# Mutations in an antibody Fv modelled against Arp2/3 complex subunit 5

The target is actin-related protein 2/3 complex subunit 5 from Saccharomycetaceae.

Target sequence: MTDWRRIDIDAFDPDSGRLTAQDLVPPAASQPSPQELQARIAQLRSAGASGDFARGVQIAVSDPPYGADEQTKSQYLLAVLDLLTQVRQADIAGILQQLNRPQQDVLLKYLYRGMAVPEGQKQGGMLLAWFEKLTQQTGINPIVRFLSDRRTV

Starting Fv, with the heavy chain (HC) and light chain (LC) each numbered sequentially: VH: QVQLQQSGAEVKKPGESLKISCEASGYSFTSYLIGWVRQMPGKGLEWMGIIDPGDSDTRYSPPFQGQVTITADRSITTAYLEWSSLKASDTAMYYCARLVFLPPKPGFDPWGQGTLVTVSS VL: DIQMTQSPDSLAVSLGERATINCESSQTDELEDLMKLFLAWYQQKPGQPPKLLISWASHRASGVPDRFSGSGSGTSFTLTISSLQAEDVAVYYCQQSLLLPFTFGQGTRLEIK

The predicted pose of the binder on its target:
């Protein structure tokens, strides 16, 4: 939904800051409605079917469903992985050049989660190619940011 | 051959400053993080902190925040660990290690040979 | 902070026998599924620096003998030495690099029985 959700997650320390008056303000990521999520999955599938991968990837990594339950996150993950694995390796760099910094950070999260699940492991070579091309473009900065970011896709 | 070469052992008194070095060779220095690990005599490994040599972004484990300074000099591919005022409790072996982040084999590899720091009155 | 707890603290195993070292992560929420990608094992022989054995919970580093294997997922991970050799006398550490600060287990000392 909005970038301020990422900032607010970092601002709350569940060990020491849980009792602040701001704990009840929903700075946490909002949960998308089932209809909003299904519409986005349909957009990813449509982008894949039409070969519009740059737009598809931008949609996929924009405003991810951080607040969704695990089943919802897994459903969305599979749609993202299906999209990423359809892209030719030669086209990856061009797509990455169109991503802004927040989108790069979200992409990295999906690459890591994809490598941790069976569906992504079947396509591990493609996910590593995305990882390699991303780090060639960005260096290690998204990885450093990932190490401090507790929000999950 | 990727290698991390550390400076030699040090014998110091409490209150003295110290800067130990970790010289990297055989790889692109700014493409990987460098971490520092303490091992007190007879004890386990403690991660102290990590530096990105490309922009000097540095992160510390909480017990070491404000207690040491980690820096890097890209022109001589060297990372440093520095104390402004040593304590007897700083007596330990200190390792630098390169963090490989690329799947599927991330981890600290290689490690330097270690620098023994002895702080005693 | 993620605590990594190893068991046992020390272990004596006869030559040629199986040694098993366990590592438990305190990370139990949604991030626990990622831990295996950031779980490593290190060997430290007497008088030597640590050496990477296993990354990604189960992938052997270059030059590591086949008798070393890693397994596990979620919060529970295992290092196994299938047929102990004399040169395997060392302290073994698990380590997570999923979240800062990075943390090691307390170590497991392996000796020949």
């Amino acid at each position: 939904m909005t970038d301020w959700r990422r900032i607010d997650i970092d601002a709350f320390d569940p060990d020491s800051g849980r009792l602040t008056a701001q704990d009840l303000v929903p700075p946490a990521a909002s949960q998308p409605s089932p209809q909003e999520l299904q519409a986005r999955i349909a957009q990813l599938r449509s982008a894949g079917a039409s070969g519009d991968f740059a737009r598809g990837v931008q949609i996929a990594v924009s405003d991810p469903p951080y607040g969704a339950d695990e089943q919802t996150k897994s459903q969305y993950l599979l749609a993202v992985l299906d999209l990423l694995t359809q892209v030719r390796q030669a086209d990856i760099a061009g797509i990455l050049q169109q991503l802004n910094r927040p989108q790069q950070d979200v992409l990295l999260k999906y690459l890591y989660r994809g490598m941790a699940v069976p569906e992504g492991q079947k396509q591990g070579g493609m996910l590593l190619a995305w990882f390699e091309k991303l780090t060639q473009q960005t260096g290690i900065n998204p990885i450093v940011r990932f190490l401090s970011d507790r929000r999950t896709v | 051959q990727v290698q991390l070469q550390q400076s030699g052992a040090e014998v110091k008194k409490p209150g003295e400053s110290l800067k130990i070095s970790c010289e990297a060779s055989g790889y692109s220095f700014t493409s990987y993080l460098i971490g520092w690990v303490r091992q007190m005599p007879g004890k386990g490994l403690e991660w102290m902190g990590i530096i990105d040599p490309g922009d000097s972004d540095t992160r510390y484990s909480p017990p070491f925040q404000g207690q040491v300074t980690i820096t890097a000099d890209r022109s001589i591919t060297t990372a440093y660990l520095e104390w402004s005022s040593l304590k007897a409790s700083d007596t330990a072996m200190y390792y630098c290690a390169r963090l490989v982040f690329l799947p599927p084999k991330p981890g600290f590899d290689p490690w330097g040979q270690g620098t023994l720091v002895t702080v005693s009155s | 902070d993620i605590q990594m707890t190893q068991s046992p603290d020390s272990l004596a195993v006869s030559l040629g026998e199986r040694a098993t070292i366990n590592c438990e992560s305190s990370q139990t929420d949604e991030l626990e599924d990622l831990m295996k990608l950031f779980l490593a094992w290190y060997q430290q022989k007497p008088g030597q620096p640590p050496k990477l054995l296993i990354s990604w919970a189960s992938h052997r580093a270059s030059g590591v003998p086949d008798r070393f294997s890693g397994s596990g997922s979620g919060t529970s991970f295992t290092l196994t030495i299938s047929s102990l050799q004399a040169e395997d006398v060392a302290v073994y550490y698990c380590q997570q690099s999923l979240l800062l600060p990075f943390t090691f287990g307390q170590g497991t000392r392996l000796e020949i029985k």

All structures and effects described here are computed by a structure prediction model, and none comes from a binding measurement.

## HC Y32→H/F101→M

HC Y32→H/F101→M is predicted to stabilize the complex. In CDR-H3, HC F101 rests against target I143, whereas the methionine reaches both I143 and L147. Its neighbour HC L102 also gains contact with target T135. A flexible side chain may follow this aliphatic surface better than a rigid ring. In CDR-H1, HC position 32 only grazes target I140 as either residue. The contact changes thus centre on CDR-H3, although neither mutation is tested alone. Both carry forward into the parent, the best design so far.

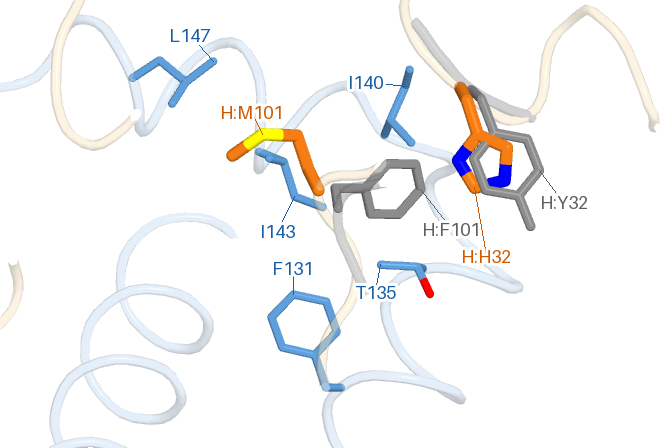
HC Y32→H/F101→M near target T135, I140, I143 and L147, with old side chains in gray, new ones in orange and target residues in blue. In every panel, a dashed line is a polar contact in that particular model; the text goes by what most predictions agree on, which may be fewer bonds.

## HC I50→L/LC L34→G/LC L100→P

By the model, HC I50→L/LC L34→G/LC L100→P is much less likely to bind than the parent. The mutant cannot be placed reliably, so only the old contacts offer clues. LC L34 in CDR-L1 lies against target Y112 and R113, and glycine removes that side chain. LC L100 in CDR-L3 forms a main-chain hydrogen bond with target L147, which proline, being rigid and lacking an amide hydrogen, could disrupt. HC I50 in CDR-H2 has only marginal contact with that leucine. The parent is retained.

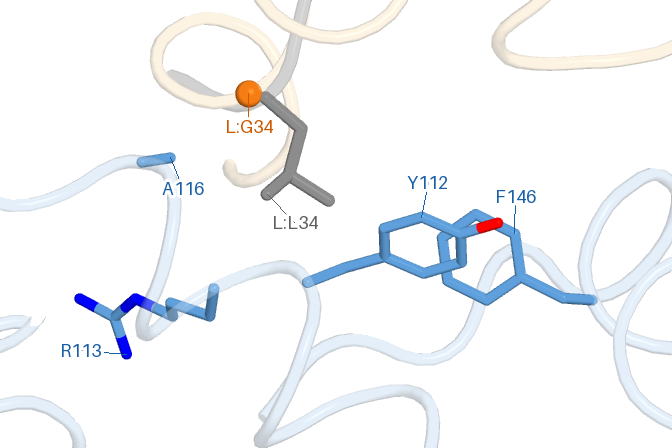
LC L34→G laid onto the parent's pose, with target Y112, R113, A116 and F146.

## HC L102→Y

HC L102→Y leaves the predicted stability of the complex essentially unchanged. The CDR-H3 leucine contacts target F131 and T135, while tyrosine keeps T135 and exchanges F131 for I140 and I143. Elsewhere, LC E30 settles against target E70. Trading one part of a hydrophobic patch for another appears to bring no net benefit, and the mutation is not kept.

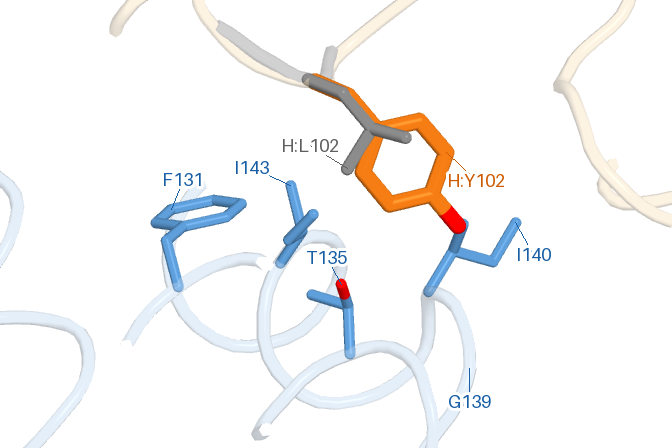
HC L102→Y among target F131, T135, I140 and I143.

## LC L98→W/F102→S

The CDR-L3 pair LC L98→W/F102→S is predicted to destabilize the complex. LC L98 only brushes target F146 and L147, whereas tryptophan lies against F146 and T152. Serine, however, gives up the contact of LC F102 with target L147. The pose shifts: the HC M101 backbone gains a hydrogen bond to target Y112, but HC L102 leaves target T135 and LC L37 leaves target M115. Added bulk at one site, lost hydrophobic surface at the other, or both may unseat the Fv. The parent stands.

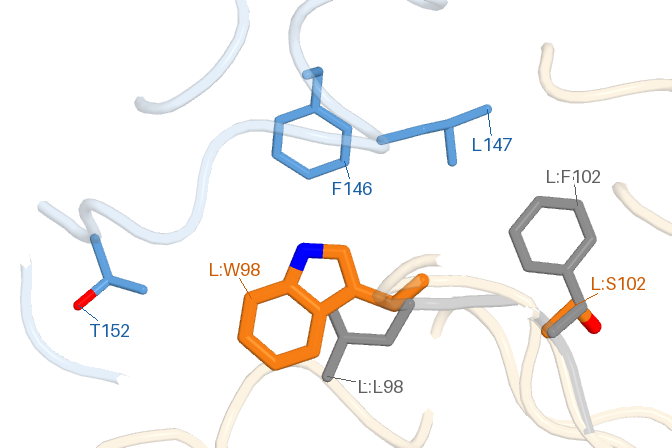
LC L98→W/F102→S with target F146, L147 and T152, the parent superimposed on the mutant's pose.

## HC H32→L

With HC H32→L, the Fv is less likely to bind, by the model. Histidine and leucine both sit at the fringe of target I140, so the contacts do not explain the result. An effect on the shape of CDR-H1 is possible but conjectural. Histidine stays.

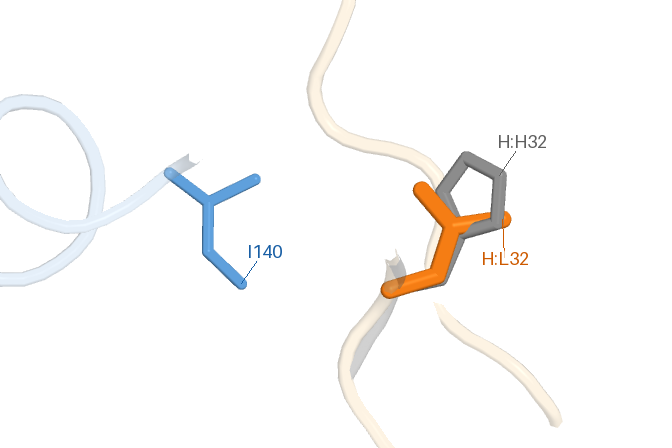
HC H32→L beside target I140, with the parent laid onto the mutant's pose.

## LC L34→F/L99→M

A large destabilization is predicted for LC L34→F/L99→M. Phenylalanine at LC position 34 keeps the contact with target R113 but exchanges Y112 for F146, and nearby LC E30 loses its hydrogen bond to target T152. Methionine in CDR-L3 lies along target R150 as the leucine does. The ring may be too bulky for CDR-L1 to sit as before, although a contribution from the methionine cannot be excluded. Neither mutation is kept.

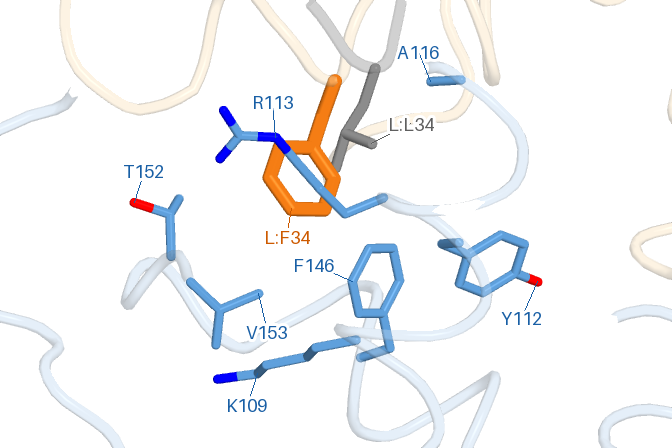
LC L34→F surrounded by target Y112, R113, F146 and T152.

## HC L102→Y/LC L98→F

The mutant HC L102→Y/LC L98→F is predicted to form a less stable complex. The tyrosine again trades target F131 for I140 and I143, and the phenylalanine makes fuller contact with target F146 than LC L98 does. LC D33 is relieved of its proximity to the like-charged target E70. However, LC E30 now lies against E70 and loses its salt bridge to target K73, and the main-chain bond between LC L100 and target L147 is lost. Because the tyrosine alone is neutral, the cost probably arises from the ring at LC position 98 or from the combination. The parent is unchanged.

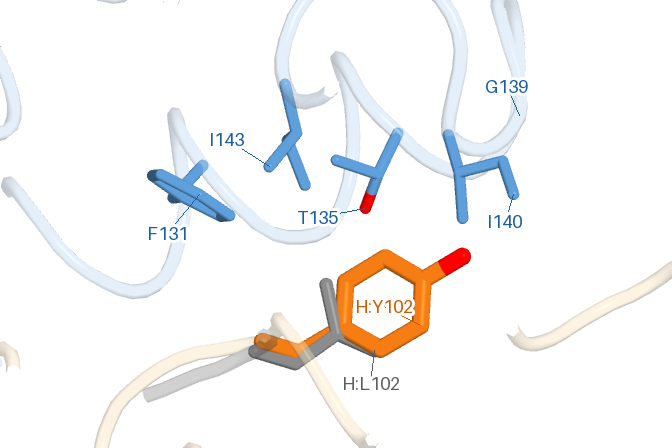
HC L102→Y in the double mutant, with target F131, T135, I140 and I143.

## LC L99→R

LC L99→R makes binding more likely, by the model. Where the CDR-L3 leucine leans on target R150, arginine hydrogen-bonds to the target backbone at F146 and D149. Its length and hydrogen-bond donors plausibly suit the main-chain carbonyls where this helix gives way to a loop. The close approach of LC D33 to target E70 also disappears. This mutant becomes the parent.

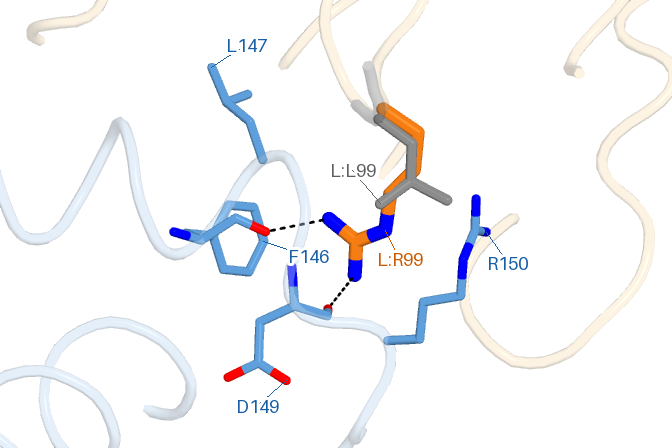
LC L99→R next to target F146, L147, D149 and R150.

## HC D52→Y/LC L34→P/LC K36→N

HC D52→Y/LC L34→P/LC K36→N is predicted to destabilize the complex severely. In CDR-H2, tyrosine contacts target I140 as the aspartate does. In CDR-L1, proline replaces the leucine's packing against target Y112 and R113 with glancing contact at Y112 and A116, and asparagine loses the lysine's hydrogen bond to the target A116 backbone. The Fv shifts, separating LC E30 from target T152 and HC L33 from target V144, although the HC M101 backbone bonds to target Y112. A loosened CDR-L1 is a plausible cause, but the mutations are not separated. All are discarded.

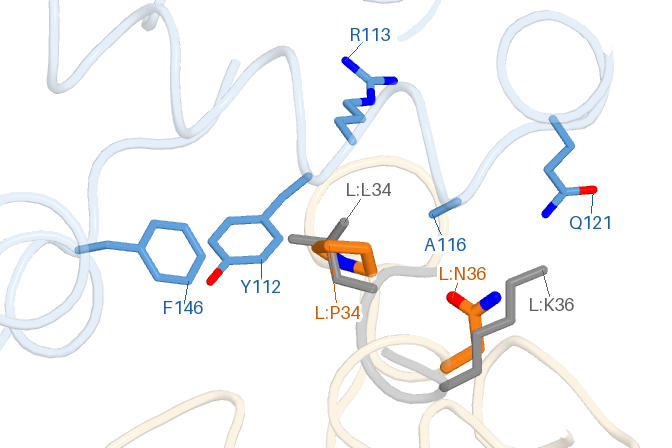
LC L34→P/K36→N facing target Y112, R113, A116 and Q121.

## LC F102→L

The model predicts a more stable complex for LC F102→L. The CDR-L3 phenylalanine presses against target L147, which the leucine scarcely reaches, so the benefit is probably indirect. HC R59 takes over contact with target V144 from HC L33, and the HC M101 backbone bonds to target Y112. Meanwhile, HC L102 leaves target T135 and LC D33 again nears target E70. A smaller residue that remains hydrophobic may let the HC settle more favorably. The Y112 bond is unlikely to suffice alone, since it also appears in destabilized mutants. The mutation is carried forward.

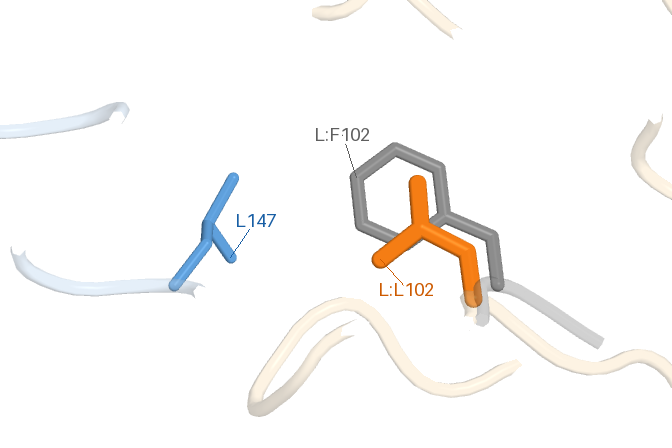
LC F102→L beside target L147.

## LC E30→D

By the model, LC E30→D is about as likely to bind as the parent. The CDR-L1 glutamate forms a salt bridge with target K73 and a hydrogen bond with T152. The shorter aspartate loses both, though it still rests on that threonine. A new hydrogen bond from HC D55 to target N141 may compensate. The parent keeps glutamate.

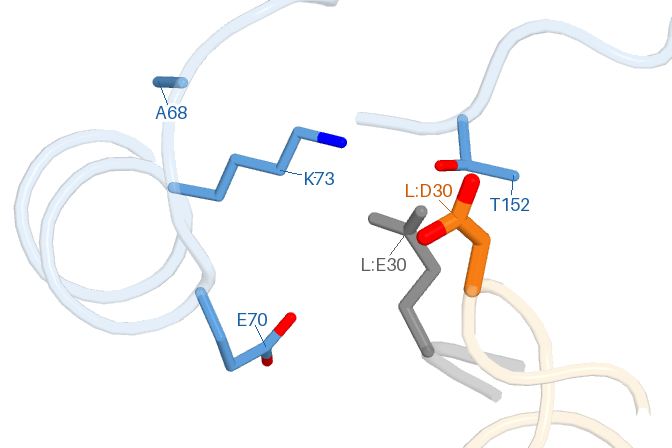
LC E30→D with target A68, E70, K73 and T152.

## HC L33→I/LC D33→E/LC L37→A

No appreciable change in stability is predicted for HC L33→I/LC D33→E/LC L37→A. In CDR-H1, isoleucine adds target V144 to the existing I140 contact. In CDR-L1, glutamate reaches target R113 to form a salt bridge but remains near E70, while alanine gives up the leucine's packing against target Y112, M115 and A116. Elsewhere, HC D55 bonds to target N141, LC W56 meets target A116, and HC L102 replaces HC P103 against target L128. Gains and losses may cancel, and the parent is retained.

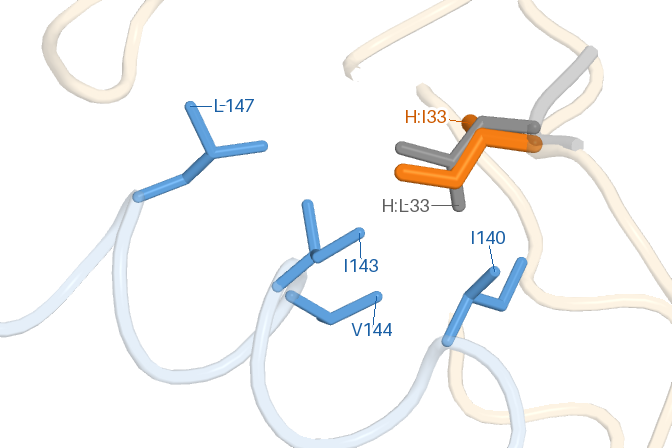
HC L33→I near target I140, I143, V144 and L147.

## LC D33→E

On its own, LC D33→E is predicted to be neutral. The longer side chain exchanges proximity to the acidic target E70 for a salt bridge with R113. This looks favorable, so the contacts do not account for the outcome; a surface ion pair may simply gain little over solvation by water. Aspartate stays.

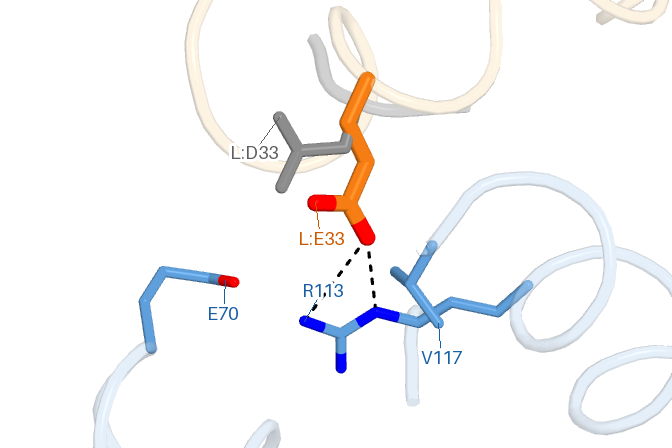
LC D33→E with target E70, R113 and V117.

## HC D52→H/LC L31→D/LC W56→L

HC D52→H/LC L31→D/LC W56→L is predicted to stabilize the complex. In CDR-H2, histidine keeps the aspartate's contact with target I140, extends to V144 and hydrogen-bonds to N141. In CDR-L1, aspartate preserves the leucine's contact with target T152 and adds a salt bridge to R113. In CDR-L2, leucine gives up the tryptophan's contact with target M115.

Around these sites, HC D55 bonds to target N141, HC L102 gains target T135 and I143, HC R59 releases target V144, and LC D33 no longer lies close to target E70. Better polar pairing by both chains may outweigh the lost packing, though no single mutation can be credited. All three are kept.

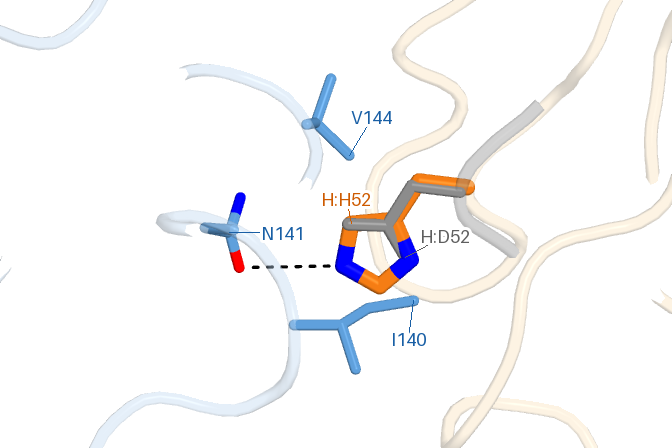
HC D52→H facing target I140, N141 and V144.

## The resulting design

The best design overall combines HC Y32→H/D52→H/F101→M with LC L31→D/W56→L/L99→R/F102→L. By the model, it is much more likely to bind than the starting Fv, and its interface is predicted with confidence.

Final sequence: VH: QVQLQQSGAEVKKPGESLKISCEASGYSFTSHLIGWVRQMPGKGLEWMGIIHPGDSDTRYSPPFQGQVTITADRSITTAYLEWSSLKASDTAMYYCARLVMLPPKPGFDPWGQGTLVTVSS VL: DIQMTQSPDSLAVSLGERATINCESSQTDEDEDLMKLFLAWYQQKPGQPPKLLISLASHRASGVPDRFSGSGSGTSFTLTISSLQAEDVAVYYCQQSLRLPLTFGQGTRLEIK

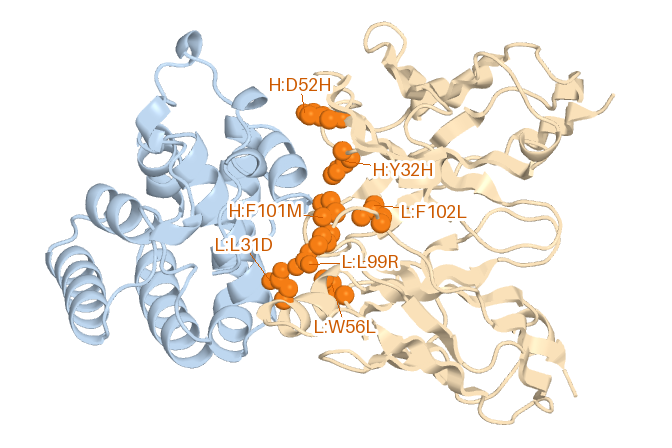
The final complex, with the target in pale blue, the Fv in pale orange and side chains that differ from the start as orange spheres.

## What the predictions favor against this target

The predictions favor nonaromatic, hydrophobic side chains over much of the target's helical surface. HC M101, L102 and P103 cover target M115, L128, F131, T135, I143 and L147, while LC L34 and L37, together with the aromatic F38, cover target Y112, R113, A116 and F146. LC L100 pairs with the target L147 backbone, and leucine is preferred to phenylalanine at LC position 102.

Around this core, the favored design places hydrogen-bonding HC H52 and D55 at target N141, HC R59 at target S148, and LC K36 at the target A116 backbone. Acidic LC E30 and D31 meet target K73 and R113. Arginine is preferred to leucine at LC position 99, although in the final model it lies against the like-charged target R150 without its earlier backbone bonds, leaving the reason uncertain.

The predictions disfavor leucine at HC position 32. They also argue against replacing LC L34 with glycine, proline or phenylalanine, and against an aromatic ring at LC position 98 or proline at LC position 100, though these appear only in combined mutants. An added salt bridge or a larger side chain does not by itself improve the predicted complex.